Nanobody substitutions against a ribosomal L7Ae family protein

The target is a ribosomal L7Ae/L30e/S12e/Gadd45 family protein from Eubacteriales.

Target sequence: MRSKINSYLGFAKKSGNLMSGINTCIFGISKGKVKLVILAEDISENSEKKIMKEIRKHGVRYVKYGRGDDLSHAVGTSGRSVFAVCDDNFMKVILDEINRESE

Starting nanobody, numbered sequentially rather than by an antibody scheme: QVQLQESGGGLVQPGGSLRLSCAASGFKFRYLGMSWVRQAPGEGREWVSSIDLNLGETYYADSVKGRFTIARDNVKNTLYLLMDSLKSDDTAVYYCAKSVYFPPNPLDASYWGQGTQVTVSS

The predicted pose of the binder on its target:
């Protein structure tokens, strides 16, 4: 059963409001387009250090959520551990659902 | 259900010290941030301090920097606020909060405990 978060990620991708992949997300952060970074919980240490450098530099909001394979599948890609949501409304519904799952 | 319990408040003289505790119990969480926020009588809530649990980095409001220390005991899953050089302006109910993201919006935190009263008076 696909989670609501995976569905929101798919919709965000289809509407042009989601980036995937560490280098693409770093670029989006530098351009001020990113509202929320999603790091897979199984992200590698090297990848995490690289993206966190940009997150800290620009003060971007982030979460750690899900497995890279599940998230990648939800947005029609593979092998990704870093995703960026570029829309306030998608950010809000995703954060609300992550918070609900944490209860 | 999220359960946060603040403790350690009390009556103290100016210049005194207190250690506040926030125990989180009985659950698995996917949260990255914990914060202390305070509210004096008749005032809005004021952010005090936050910690990024992923990186261990700490942040403080200017009004408490150098006097307060936020720390986490990972073994006990407990958040602390060590308060030194207390002033009458520090009188407030202190709340802890958690967030699934970082940096948090501590004035919009979803989970507050009951709070613990800190009173600084001569």
């Amino acid at each position: 059963m696909r989670s609501k978060i995976n569905s929101y990620l798919g919709f965000a991708k289809k509407s042009g409001n989601l980036m995937s992949g560490i280098n693409t997300c770093i670029f989006g952060i530098s351009k001020g387009k990113v509202k929320l970074v999603i790091l897979a919980e199984d992200i590698s240490e090297n990848s995490e250090k690289k993206i966190m450098k940009e997150i800290r530099k620009h003060g971007v909001r982030y979460v750690k959520y899900g497995r890279g394979d599940d998230l990648s599948h939800a947005v029609g890609t593979s092998g990704r551990s870093v995703f960026a949501v570029c829309d306030d409304n998608f950010m809000k519904v995703i954060l609300d659902e992550i918070n609900r799952e944490s209860e | 259900q999220v359960q946060l319990q603040e403790s350690g408040g009390g009556l103290v003289q100016p210049g005194g010290s207190l250690r506040l505790s926030c125990a989180a119990s009985g659950f698995k969480f996917r949260y990255l941030g914990m914060s202390w926020v305070r509210q004096a009588p008749g005032e809005g809530r004021e952010w005090v301090s936050s910690i990024d649990l992923n990186l261990g980095e700490t942040y403080y409001a200017d009004s408490v920097k150098g006097r307060f220390t936020i720390a986490r005991d990972n073994v006990k899953n407990t958040l602390y606020l060590l308060m030194d050089s207390l002033k009458s302006d520090d009188t407030a109910v202190y709340y802890c909060a958690k967030s699934v993201y970082f940096p948090p919006n501590p004035l919009d935190a979803s989970y507050w405990g009951q709070g613990t009263q800190v009173t600084v008076s001569s």

All structures and binding outcomes described here are computed predictions, not measurements.

The predicted binding call for Tyr101Leu, in CDR3 of the starting nanobody, is a large loss. Tyr101 rests against target Arg61 and Leu95, whereas the leucine design has no reliable bound pose. A broad ring probably covers the arginine stem and the target leucine in a way that a smaller, branched side chain cannot. The starting design remains the running best.

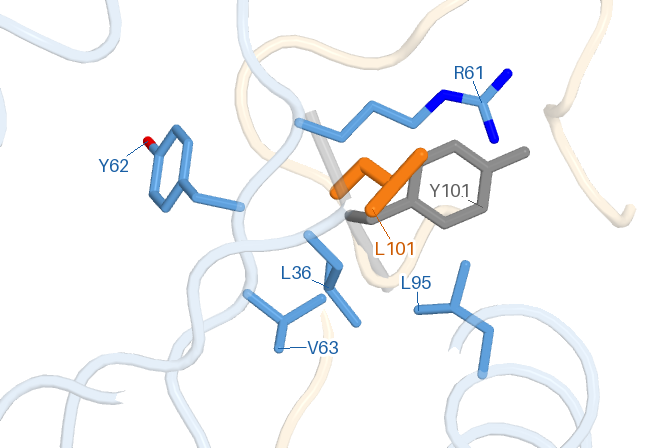
Tyr101Leu near target Arg61 and Leu95, with the old side chain in gray, the new one in orange and target residues in blue. In every panel, a dashed line is a polar contact in that particular model; the text goes by what most predictions agree on, which may be fewer bonds.

In mutant Tyr111Phe, predicted binding is preserved. Tyr111, in CDR3, lies against target Asn99 and Glu103 and hydrogen bonds to both. Phenylalanine lacks the hydroxyl and keeps only the packing with Glu103, so those bonds appear to contribute little. The substitution is not kept.

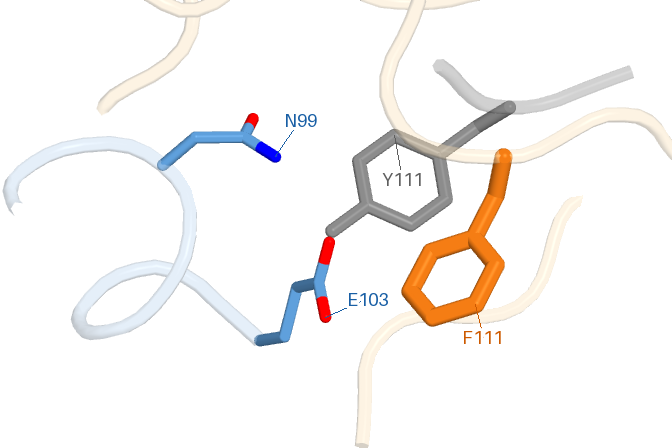
Tyr111Phe beside target Asn99 and Glu103.

Relative to the running best, Arg30Tyr, Asn54Asp and Ser110Asn together greatly weaken the predicted association. Binder Arg30 and Ser110 only graze target Lys64 and Asn99, respectively, but Asn54 in CDR2 hydrogen bonds to target Glu48 and Tyr62. The new design cannot be placed with confidence. Aspartate would replace a hydrogen bond donor with a negative charge beside Glu48, a plausible cause that cannot be separated from the other two changes.

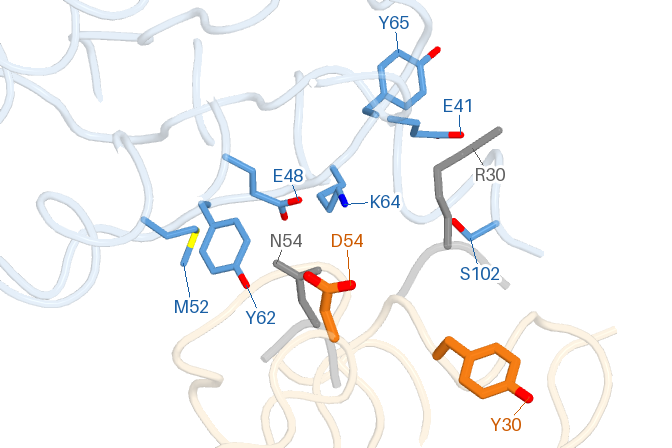
Asn54Asp and Arg30Tyr laid onto the earlier pose, with target Glu41, Glu48, Tyr62 and Lys64.

Introduced into this binder, Glu57Tyr with Tyr101Asp is a large setback for predicted binding. The pair removes both the salt bridge from CDR2 Glu57 to target Arg56 and the ring that covers target Arg61 and Leu95. No dependable complex emerges, and either loss could be responsible.

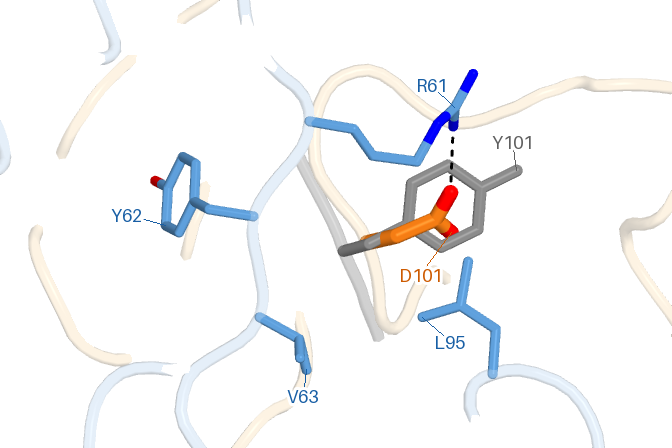
Tyr101Asp with target Arg61, Tyr62, Val63 and Leu95.

The computed binding call for Ser110His is essentially no change. Serine at this CDR3 position hardly reaches target Asn99, while histidine hydrogen bonds to it and packs against it. Binder Tyr111 loses its own packing with Asn99, however, so one contact may simply replace another. Ser110 stays.

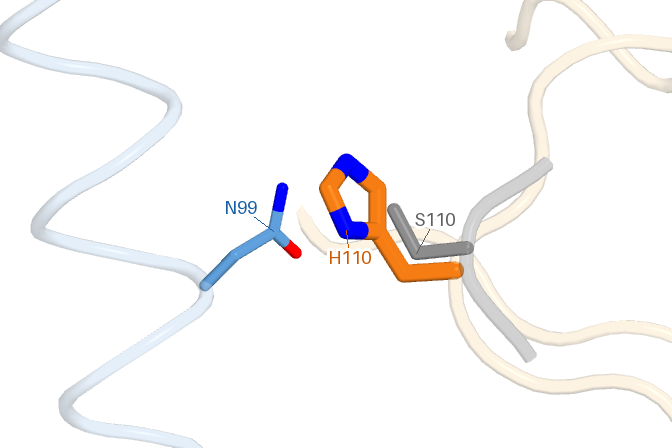
Ser110His next to target Asn99.

Mutant Leu55Ile shows enhanced predicted binding and becomes the running best. Both side chains sit against target Met52 and Arg56, so the contacts do not explain the gain. Isoleucine branches closer to the backbone, which may fit this CDR2 position to the target helix more snugly.

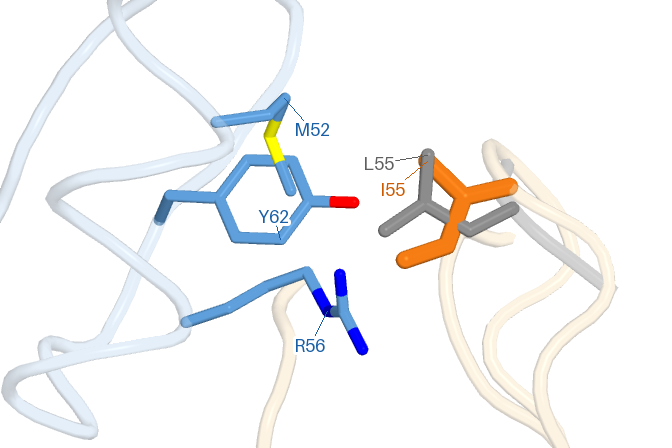
Leu55Ile with target Met52, Arg56 and Tyr62.

Relative to the running best, Phe29Ser with Pro103Gln leaves the modelled association about the same. Position 29 in CDR1 has no stable target contact in either form. In CDR3, Gln103 keeps proline's packing against target Arg61 and adds a hydrogen bond to it. Elsewhere, binder Lys28 picks up target Ser102 and Glu103, and binder Arg30 meets target Tyr65, while binder Tyr31 and Asn54 lose hydrogen bonds to target Ser102 and Lys64. These shifts may cancel, and the pair is not carried forward.

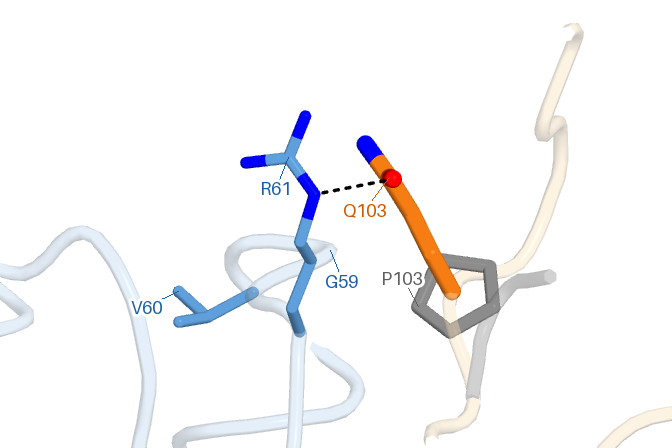
Pro103Gln beside target Gly59, Val60 and Arg61.

Introduced together, Ile55Gly and Pro103Gln are a severe setback for predicted binding, leaving no credible pose. Glycine has no side chain to lay against target Met52 and Arg56, and it makes the backbone more flexible. Because Gln103 is tolerated beside target Arg61 in the previous design, the glycine is the likelier cause.

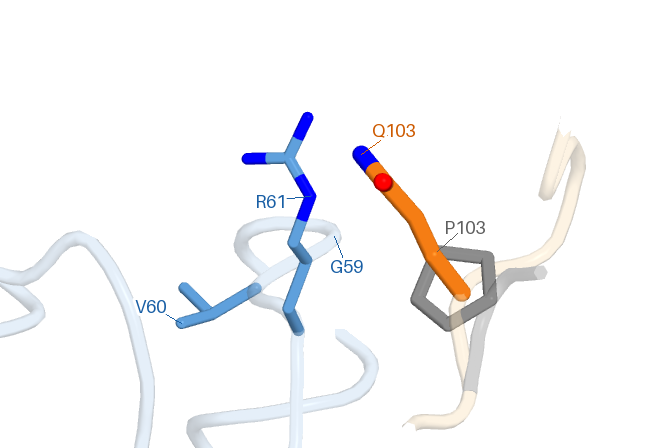
Pro103Gln, one of the two substitutions, with target Gly59, Val60 and Arg61.

The predicted binding call for Asp52Tyr with Ser110Arg is a large loss. In the running best, CDR2 Asp52 hydrogen bonds to target Tyr62 and packs against it, while binder Ser110 makes no lasting contact. The new design finds no convincing placement. A bulky ring may not fit where the short aspartate sits, though the arginine could also contribute.

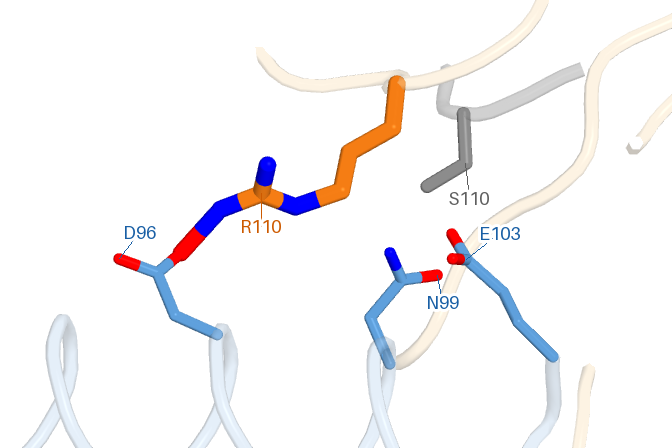
Ser110Arg near target Asp96, Asn99 and Glu103.

In mutant Ser110Asp, predicted binding is sharply diminished. Aspartate gains a hydrogen bond and packing with target Asn99, but CDR1 rearranges its contacts: Tyr31 leaves target Ser102 for Lys64, and binder Leu32 loses target Tyr62. The local gain may come at the cost of how the rest of this binder sits.

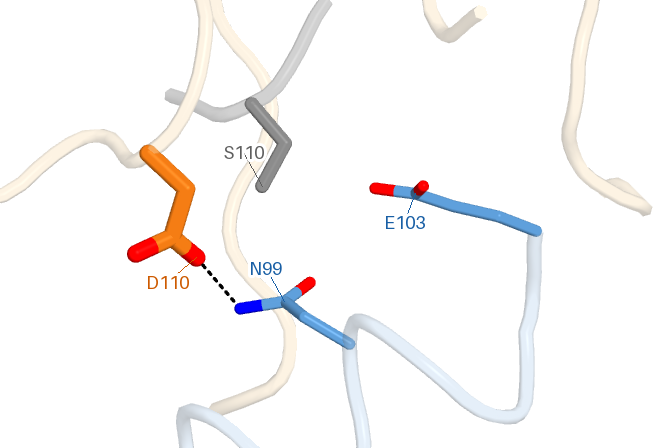
Ser110Asp with target Asn99 and Glu103.

Relative to the running best, Phe29Asp, Tyr31Trp and Val100Tyr weaken the computed association. Position 29 still has no stable contact, and Trp31 loses tyrosine's packing and hydrogen bond with target Ser102. In CDR3, Val100 lies against target Ile98 and Asn99, whereas Tyr100 hydrogen bonds to Asn99 and reaches Ser102 but gives up Ile98. Losing that hydrophobic contact may matter, although no substitution is isolated here.

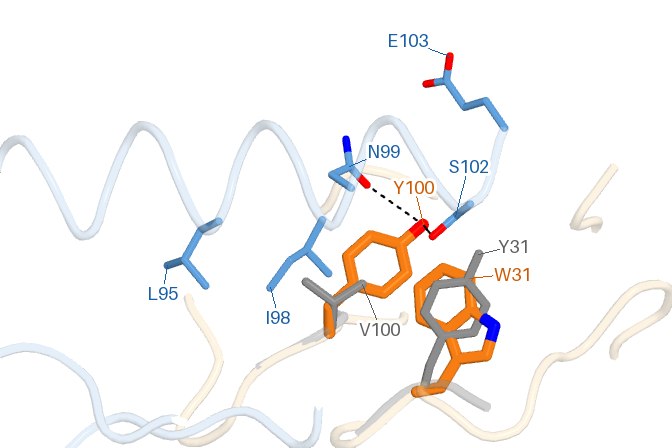
Val100Tyr and Tyr31Trp with target Ile98, Asn99 and Ser102.

Introduced into the Ile55 binder, Tyr101Trp, Pro103Gln and Ser110Asp are an improvement for predicted binding, and all three join the running best. Trp101 offers a larger ring to the same target residues, Arg61 and Leu95. Gln103 adds hydrogen bonds to Arg61 and the backbone of target Gly59, and Asp110 now touches target Asn99. Binder Pro104 also settles against Gly59 and binder Asp108 forms a salt bridge with Arg61, while binder Tyr31 and Asn54 let go of target Ser102 and Lys64. Fuller enclosure of Arg61 may explain the gain, but the credit belongs to the set. Ser110Asp alone is strongly unfavorable, so its cost is either outweighed or dependent on its neighbors.

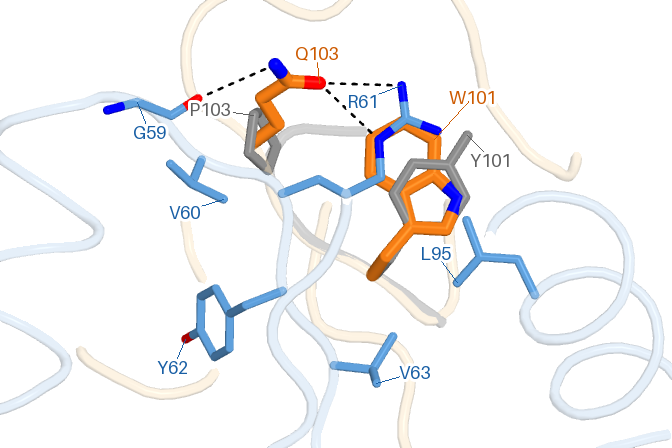
Tyr101Trp and Pro103Gln with target Gly59, Arg61 and Leu95.

The modelled binding call for Leu32Pro is a loss. Leu32 in CDR1 covers Tyr62 and Val63 on a target strand, while proline only brushes Tyr62. Binder Glu57 gains packing with target Arg56, but binder Gln103 loses its bond to target Gly59. Proline probably lacks the reach for this patch and may also bend the loop.

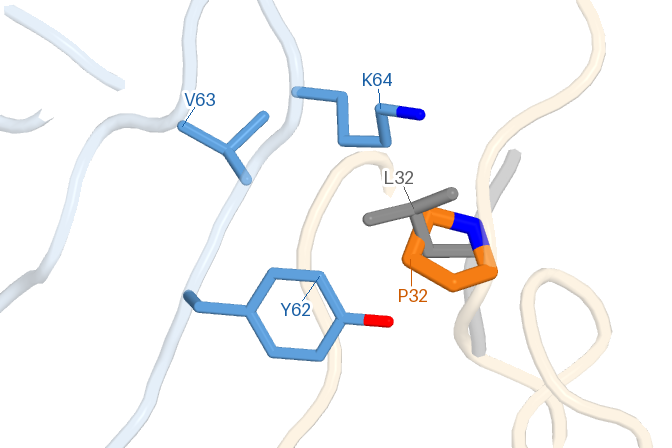
Leu32Pro with target Tyr62, Val63 and Lys64.

Mutant Pro104Lys has greatly diminished predicted binding. Pro104 in CDR3 rests on target Gly59, and with lysine the bound arrangement becomes uncertain. Proline may hold the loop in shape, and a positive charge is probably unwelcome near target Arg61.

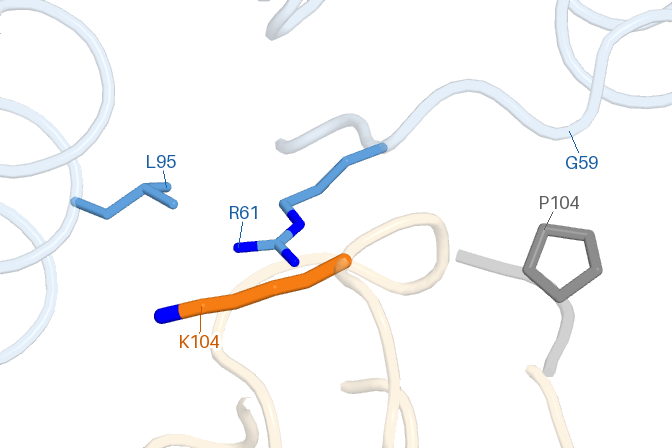
Pro104Lys laid onto the earlier pose, with target Gly59, Arg61 and Leu95.

Relative to the running best, Asn54Asp with Trp101Tyr greatly weakens the predicted association. Asn54's hydrogen bonds to target Glu48 and Tyr62 give way to a salt bridge with target Lys64, but the new carboxylate sits close to the like charge of Glu48. Neighboring binder Ile55 also comes off target Met52 and Arg56. Tyr101 keeps the contacts with target Arg61 and Leu95 and is tolerated in earlier designs, so repulsion at position 54 is the likelier cause, though the smaller ring may add to it.

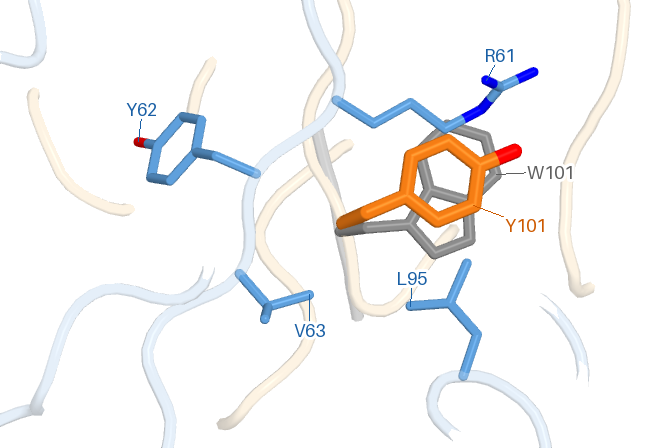
Trp101Tyr with target Arg61, Tyr62, Val63 and Leu95.

Introduced into CDR1, Phe29Ser with Met34Glu is an improvement for computed binding, and both enter the running best. Ser29 packs against target Ser102, which phenylalanine only skims. Position 34 has no stable target contact before or after, and binder Gln103 loses its bond to target Gly59. These contacts do little to explain the gain, which may come indirectly through loop shape.

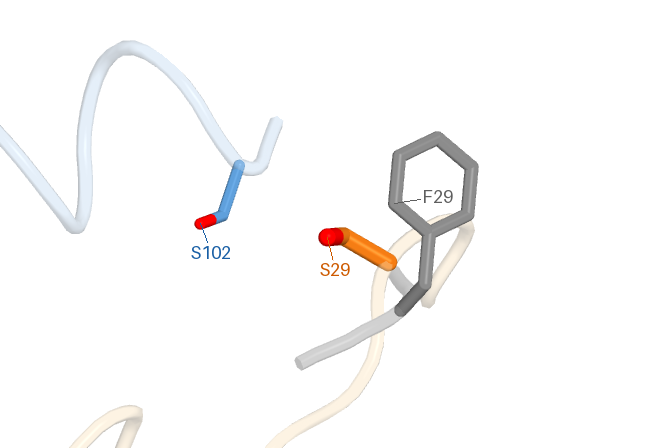
Phe29Ser beside target Ser102.

The predicted binding call for Trp101Phe is a loss. Both rings contact target Arg61 and Leu95. In CDR1, Lys28 replaces Ser29 against target Ser102, and binder Arg30 gains packing with target Tyr65 and a salt bridge with target Glu101. As a lone substitution, this shows a preference for tryptophan over phenylalanine, plausibly because its larger face covers more of the same patch.

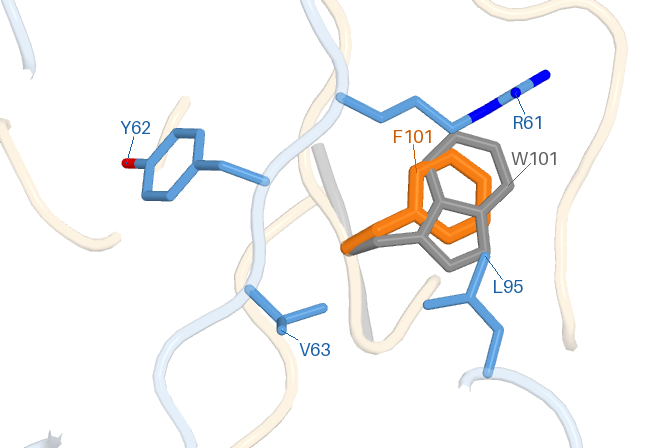
Trp101Phe with target Arg61, Tyr62, Val63 and Leu95.

In mutant Phe102Tyr, predicted binding is strongly diminished. Either residue at this CDR3 position packs against target Tyr62 and shares a backbone-to-backbone hydrogen bond with it, and binder Asn54 even gains packing with Tyr62. The contacts do not account for the loss. One possibility is that the added hydroxyl has no room or no polar partner.

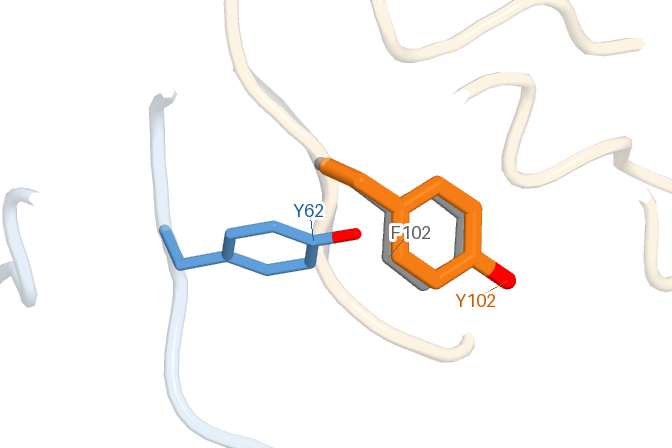
Phe102Tyr against target Tyr62.

The best design overall carries Phe29Ser, Met34Glu, Leu55Ile, Tyr101Trp, Pro103Gln and Ser110Asp. It is predicted to bind far better than the starting nanobody, and its interface is modelled with confidence.

Final sequence: QVQLQESGGGLVQPGGSLRLSCAASGFKSRYLGESWVRQAPGEGREWVSSIDLNIGETYYADSVKGRFTIARDNVKNTLYLLMDSLKSDDTAVYYCAKSVWFQPNPLDADYWGQGTQVTVSS

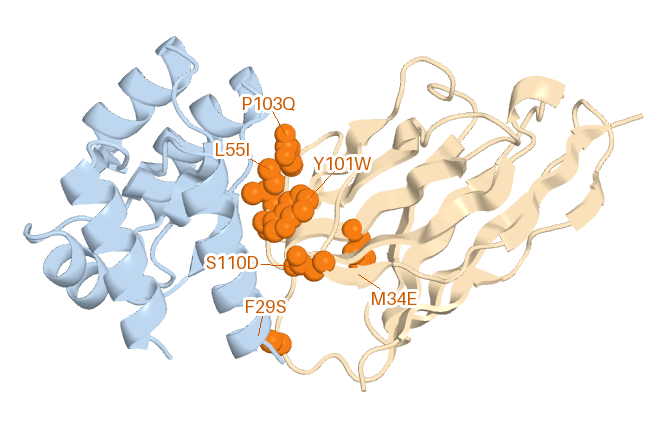
The whole final complex, with the target in pale blue, the binder in pale orange and the side chains that differ from the start as orange spheres.

The predictions favor a binder that grips the target strand around Tyr62, the adjoining Arg61 and the flanking helices. In CDR3, that means a large aromatic at 101, best of those tried being tryptophan, over target Arg61 and Leu95, with phenylalanine at 102 against target Tyr62 and proline at 104 against target Gly59. Binder Val100 covers target Ile98, and binder Gln103 and Asp108 give Arg61 polar partners, though none of these three is tested alone.

In CDR2, the predictions favor a short polar residue at 52, a neutral hydrogen bond donor at 54 facing target Glu48, and isoleucine at 55 against target Met52 and Arg56, with binder Glu57 pairing with that arginine. In CDR1 they favor leucine at 32, along with Ser29 and Glu34 as a pair. Hydrogen bonds from binder positions 110 and 111 to target Asn99 seem to add little by themselves.

The predictions disfavor a smaller side chain at binder position 101, tyrosine at 102, lysine at 104, proline at 32, and Asp110 without its accompanying CDR3 substitutions. Designs with several changes also suggest avoiding an acid at 54, glycine at 55 and bulky rings at 52 or 100.